# Side-chain changes in an antibody Fv against a DUF1905 protein

The target was a DUF1905 domain-containing protein.

Target sequence: MIITFEAELWSWTARRADSWTFVSLPTDVSEEIRELPGPPRRGFGSLRVRVTVGDSTWATSIFPDKERSCYVLPVKRSIREAEAIEAGDVTTVRLELLD

Starting Fv, numbered sequentially along each chain: VH: EVQLVESGGGLVQPGGSLRLSCAASGFSLVFSEMNWVRQAPGKGLEWVGEIGIKFNGGTTHYAESVKGRFTISRDDSKNSLYLQMNSLKTEDTAVYYCARLADDYFDNSSSGYNEAPWGQGTTVTVSS VL: DIVMTQTPLSLSVTPGQPASISCKSSQSLEDVLGEAWLNWVLQKPGQSPQRLIYEASNRDSGVPDRFSGSGSGTDFTLKISRVEAEDVGVYYCMQTEYPPTFGQGTKLEIK

Modelled complex:
Amino acid sequence: MIITFEAELWSWTARRADSWTFVSLPTDVSEEIRELPGPPRRGFGSLRVRVTVGDSTWATSIFPDKERSCYVLPVKRSIREAEAIEAGDVTTVRLELLD
Amino acid sequence: EVQLVESGGGLVQPGGSLRLSCAASGFSLVFSEMNWVRQAPGKGLEWVGEIGIKFNGGTTHYAESVKGRFTISRDDSKNSLYLQMNSLKTEDTAVYYCARLADDYFDNSSSGYNEAPWGQGTTVTVSS
Amino acid sequence: DIVMTQTPLSLSVTPGQPASISCKSSQSLEDVLGEAWLNWVLQKPGQSPQRLIYEASNRDSGVPDRFSGSGSGTDFTLKISRVEAEDVGVYYCMQTEYPPTFGQGTKLEIK
């Protein structure tokens, strides 16, 4: 399954000096992913994905965020620097996952 | 430098309790699925349990041999992982490691070394 | 639970010679992207375990290139092209596609 969507980057700050940046998957996309058949996942419901943002492609996982009722995708600092994006920006995300 | 340090091991009688701690430094536990693994004297590695990240609900899974007796918790504000061990048995005697066994949530192709750290271990002896 | 079976359980090697360790899982460890969730871990005498290989074939930083991992599905191999004295210890395969499980370990000795 290949999914393309636009999403706003948002920040999570867990400690004084560190923050982590995410995008949220659309709710309808998140529901479709939760219904996918397939082999048991490594605990907790996370899924391995290949992601493309701008000219960057990398492998990571998406994981459910019960508070937001959607999957969230981490966007590493090295990717944000390469693509010149930051929290508050909207970017196009292409996501390849299990189907 | 990425590091995990376990503490809280010791000698305890059967039926007793211990609480192990694992302090992480050089990385944040917030987005790490963490594991406890043990090794009985002269034996191989045995997985004890895991705890998920906040976005996964922080759920825990346990090996059948410890289910109902052991509880894993995390305190992300202290960058720490805990193992509460109750109703200890002699077969729980082992070195206990905390470890990040795989970190698919935050692959970093430029960082390979120490991305799956193991602590030095803390010894638990359950004996009369 | 996923059973991880290692062969051999003990291996005695002349320095400079190659070594090969096999690991077989009771179910496929591959996801649909073709990534195999199999790691190789070394525990040197008196030390804690340390990962050598992740996702079947990727060496961790600082691991010498004489170590290589290969395999797919249920069959995996760790090879050491030229064994050195510092390579002694117990090698474990382990999987993380499911709740983690370890092989029995393969003890590598120098003869």

Every structure and outcome described here was computed, and none came from a binding experiment.

## Step 1

The changes VH p.Ser28Arg, p.Phe31Asp and p.Phe106Ile were together computed to be unfavorable. All three original residues had touched target Trp20, and VH Phe31 also lay against target Trp12 and Phe22. The variant could not be placed reliably, but introducing charges beside this aromatic patch was a plausible cost.

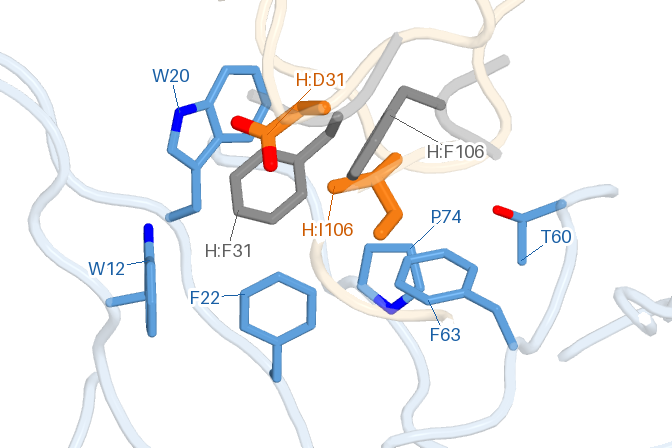
VH p.Phe106Ile and p.Phe31Asp overlaid on the earlier pose, with old side chains gray, new ones orange and target residues, including Trp12, Trp20 and Phe22, blue. Dashes in these pictures mark polar contacts in a single prediction; some don't hold up in repeat predictions, and the text doesn't count them.

## Step 2

With VH p.Glu33Tyr, p.Asn56Trp and p.Asp107Tyr, the modelled interface deteriorated. VH Glu33 and Asp107 had formed salt bridges with target Arg42 and Arg48, respectively, while VH Asn56 lay against target Phe44. No dependable pose emerged, so lost charge pairing and added bulk remained only possible causes.

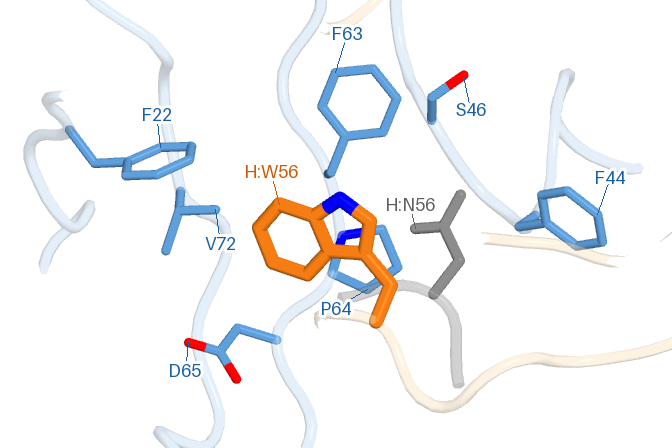
VH p.Asn56Trp near target Phe44, Phe63 and Pro64.

## Step 3

Combining VH p.Gly52Ala and p.Asn56Asp with VL p.Asp31Leu was predicted to be neutral, and the starting design was retained. VH residue 56 exchanged target Phe44 for Gly45 and Pro64, while the other new residues made no steady contact. Elsewhere, new hydrogen bonds to target Gly43 and Arg77 may have offset lost VL packing against target Arg42 and Arg48.

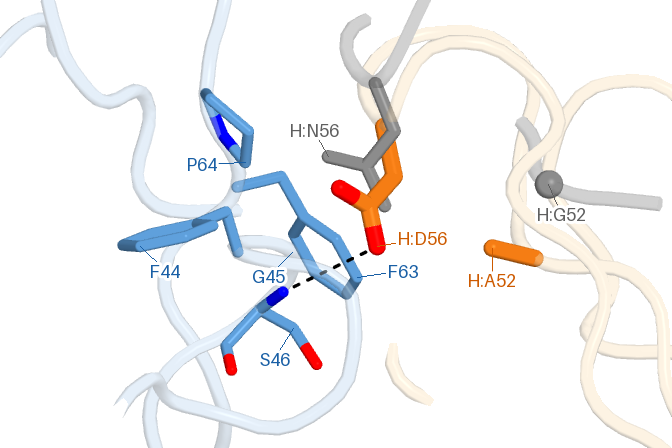
VH p.Asn56Asp and p.Gly52Ala beside target Phe44, Gly45 and Pro64.

## Step 4

VH p.Tyr105Asp, p.Asn108Asp and p.Asn114Tyr were jointly predicted to be beneficial and were carried forward. VH Tyr105 had rested against target Ser46, Ser61 and Phe63. The aspartate instead formed a salt bridge with target Arg48, touched Thr60 and hydrogen-bonded to the side chain and backbone of Ser61.

VH residue 108, previously without a steady partner, gained a salt bridge with target Arg80 and a hydrogen bond to the Arg77 backbone. VH residue 114 stayed unengaged. Carboxylates appeared to suit this basic surface, although no single change could be credited.

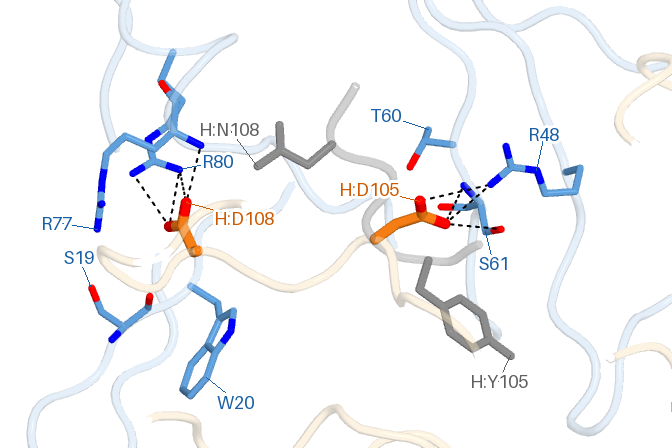
VH p.Tyr105Asp and p.Asn108Asp with target Arg48, Ser61, Arg77 and Arg80.

## Step 5

Relative to the new best design so far, VH p.Phe55Leu and p.Asp108Asn with VL p.Leu33Phe were computed to be unfavorable. VH Phe55 had nestled among target Trp10, Phe22, Asp65 and Val72, and VL Leu33 against target Arg48, Val49 and Ala59. The new pose was uncertain, but losing the VH Phe55 ring or the charge facing target Arg80 could have contributed.

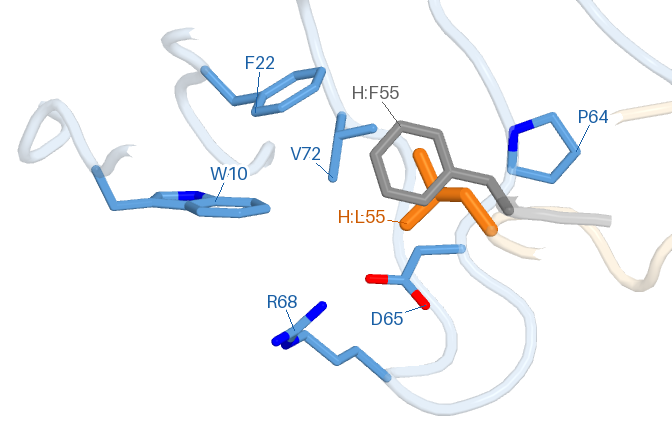
VH p.Phe55Leu among target Trp10, Phe22, Asp65 and Val72.

## Step 6

On its own, VH p.Ser28Thr was predicted to be neutral and was not adopted. Threonine preserved the serine's contact with target Trp20, added packing against Ala14 and Asp18, and hydrogen-bonded to Asp18. These extra contacts brought no evident advantage.

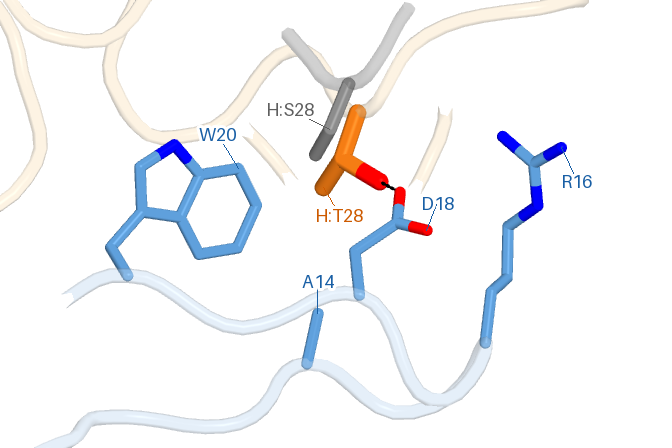
VH p.Ser28Thr beside target Ala14, Asp18 and Trp20.

## Step 7

After VH p.Glu33Asp, p.Asn56Ser and p.Asp108Asn, the modelled interface deteriorated. VH residue 33 stayed against target Phe44, whereas VH residue 56 left it for target Pro64. VH residue 108 gave up its polar links to target Arg77 and Arg80 and settled against Asp18 and Trp20. Packing by other VH residues on target Trp12, Trp20 and Phe22 also diminished, so the cost may have been shared.

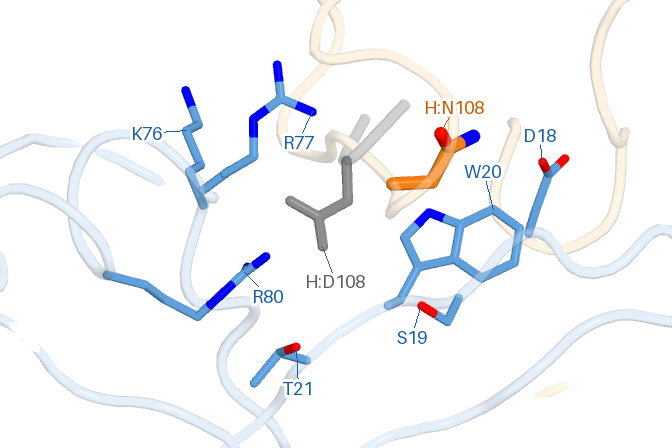
VH p.Asp108Asn with target Asp18, Trp20, Arg77 and Arg80.

## Step 8

VH p.Glu33Ile, p.Phe106Trp and p.Asp108Trp were predicted to be strongly deleterious as a set. VH Glu33 had touched target Phe44, and VH Phe106 had fitted against target Phe22, Phe63 and Pro74. The tryptophans may have crowded CDR-H3 while removing its salt bridge to target Arg80, though no trustworthy pose was available to show this.

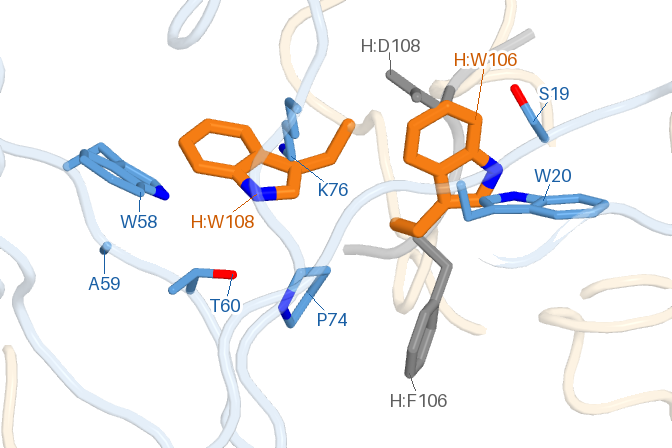
VH p.Asp108Trp and p.Phe106Trp overlaid on the earlier pose, near target Trp20, Pro74 and Lys76.

## Step 9

The combination of VH p.Phe31Leu, p.Phe55Asp and p.Asp108Glu was computed to be highly unfavorable. Between them, the two phenylalanines had covered target Trp10, Trp12, Trp20 and Phe22. Removing both rings was a likely cause, but the binding geometry was unresolved, and the longer acid at VH 108 might also have fitted poorly.

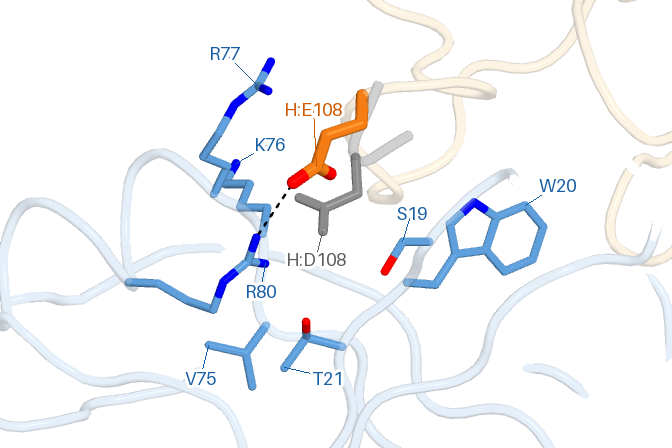
VH p.Asp108Glu near target Lys76, Arg77 and Arg80.

## Step 10

When VH p.Ser28Tyr, p.Val30Tyr and p.Phe31Tyr were introduced, the modelled interface deteriorated sharply. The original CDR-H1 residues had all met target Trp20, and the latter two also met Trp12. The variant had no convincing placement; perhaps three bulky phenols exceeded the room available, even on an aromatic surface.

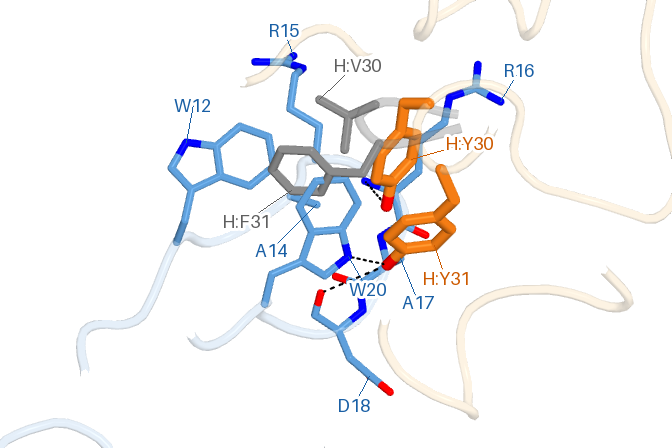
VH p.Phe31Tyr and p.Val30Tyr beside target Trp12, Asp18 and Trp20.

## Step 11

Together, VH p.Phe31Trp, p.Ile53Arg and p.Asp108Glu were predicted to be markedly deleterious. VH Ile53 had made a nonpolar contact with target Phe63, which a charged arginine might reproduce poorly. Without a reliable pose, this could not be distinguished from the effects of a larger ring by target Trp12 and Trp20 or a longer acid by Arg80.

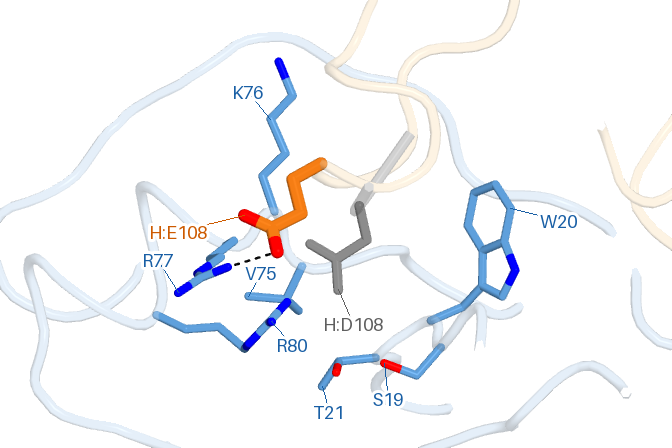
VH p.Asp108Glu with target Trp20, Arg77 and Arg80.

## Step 12

With VH p.Ser28Thr and p.Phe106Leu plus VL p.Val32Pro, the modelled interface improved, giving a new best design so far. VH Thr28 again hydrogen-bonded to target Asp18. VH Leu106 kept the phenylalanine's contacts with target Phe22, Phe63 and Pro74, and VL Pro32 retained target Leu98 but lost Pro39.

Elsewhere, VH Asp105 gained packing against target Ser61, and VL Trp37 parted from target Arg48. Because the threonine alone had been neutral, the gain probably involved one or both other changes, though the contacts gave no clear explanation.

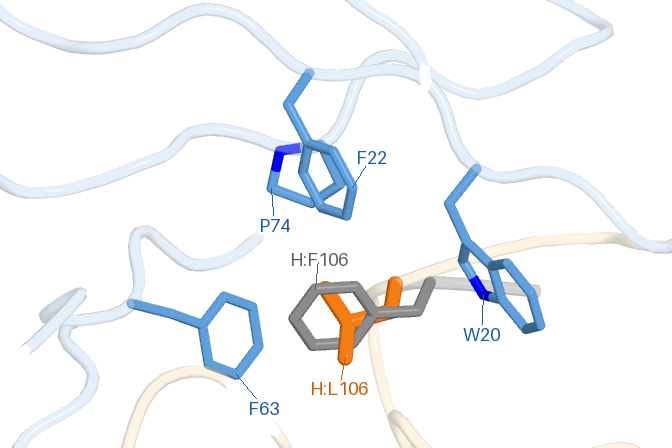
VH p.Phe106Leu among target Trp20, Phe22, Phe63 and Pro74.

## Step 13

VH p.Ile53Leu, p.Lys54Ile and p.Asp105Tyr were computed to be unfavorable in combination. The first two preserved contacts with target Phe63 and Trp12, respectively. The restored VH Tyr105, however, only grazed target Thr60 and Pro74, forfeiting the aspartate's bonds to Arg48 and Ser61. This supported a role for that polar network, although VL Asp31 also lost its salt bridge to target Arg48, and VH Val30 left target Trp12 and Trp20.

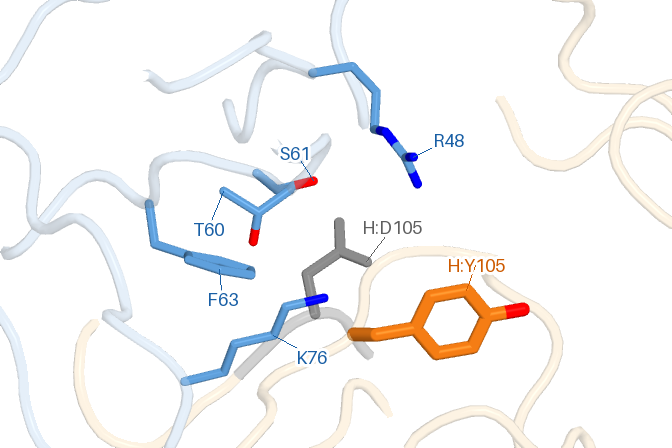
VH p.Asp105Tyr near target Arg48, Thr60 and Ser61.

## Step 14

VH p.Ser110Arg left the modelled interface about as favorable as before and was not retained. The serine had only brushed target Arg77, and the arginine found no lasting partner, consistent with a peripheral position in this design.

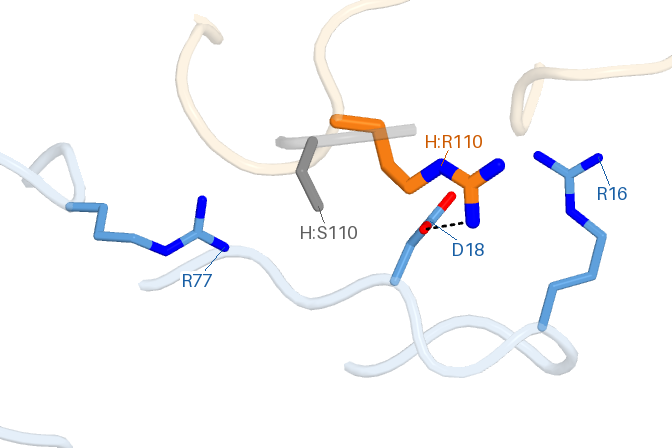
VH p.Ser110Arg with target Arg16, Asp18 and Arg77.

## Step 15

The single change VH p.Asp104Ser was predicted to be strongly beneficial and was kept. The aspartate had paired with target Arg42 in the starting design but had no steady contact in the best design so far. Serine itself scarcely reached target Phe63.

Further along the loop, VH Ser109 gained packing against target Trp20 and a hydrogen bond from its backbone to target Arg77. VH Ser110 formed a backbone-to-backbone hydrogen bond with target Ser19. Removing an unpaired charge may have lowered the cost of shedding water or let CDR-H3 settle differently.

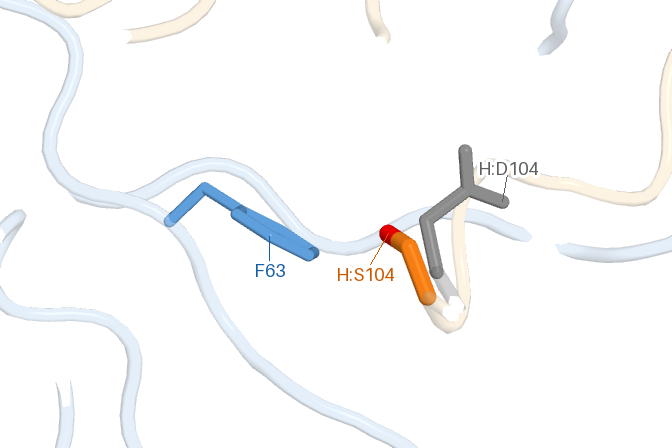
VH p.Asp104Ser beside target Phe63.

## The resulting design and the target's preferences

The best design overall came from step 15 and carried VH p.Ser28Thr, p.Asp104Ser, p.Tyr105Asp, p.Phe106Leu, p.Asn108Asp and p.Asn114Tyr, with VL p.Val32Pro. It was computed to be far more favorable than the start, and its interface was predicted with moderate confidence.

Final Fv: VH: EVQLVESGGGLVQPGGSLRLSCAASGFTLVFSEMNWVRQAPGKGLEWVGEIGIKFNGGTTHYAESVKGRFTISRDDSKNSLYLQMNSLKTEDTAVYYCARLADSDLDDSSSGYYEAPWGQGTTVTVSS VL: DIVMTQTPLSLSVTPGQPASISCKSSQSLEDPLGEAWLNWVLQKPGQSPQRLIYEASNRDSGVPDRFSGSGSGTDFTLKISRVEAEDVGVYYCMQTEYPPTFGQGTKLEIK

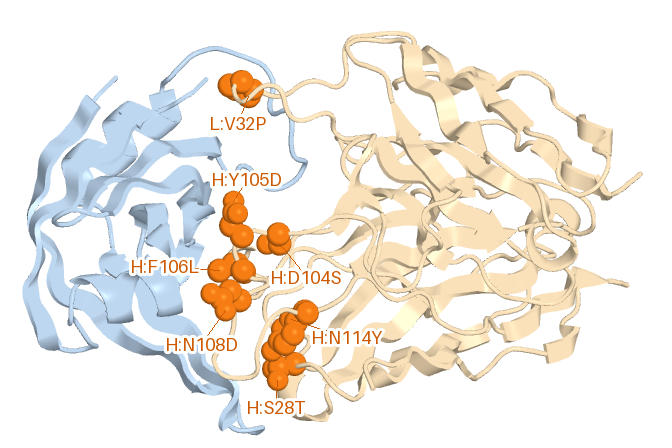
The final complex, with the target pale blue, the binder pale orange and side chains that differ from the start as orange spheres.

The predictions favored nonpolar side chains on the target's aromatic surface: VH Phe31 and Phe55 against its tryptophans and Phe22, VH Ile53 against target Phe63, and VH Leu106 against target Phe22, Phe63 and Pro74. They also favored acids with definite partners. VH Asp105 engaged target Arg48 and Ser61, VL Asp31 and Glu35 joined it at that arginine, and VH Asp108 paired with target Arg80 or, finally, Arg77. The clearest individual preference was for small, neutral serine over an unpaired aspartate at VH 104.

The predictions disfavored combinations that replaced VH Phe31 or Phe55, removed the aspartate at VH 105 or 108, or added several bulky aromatics. Because those changes came in groups, the caution applied more firmly to the combinations than to any one residue.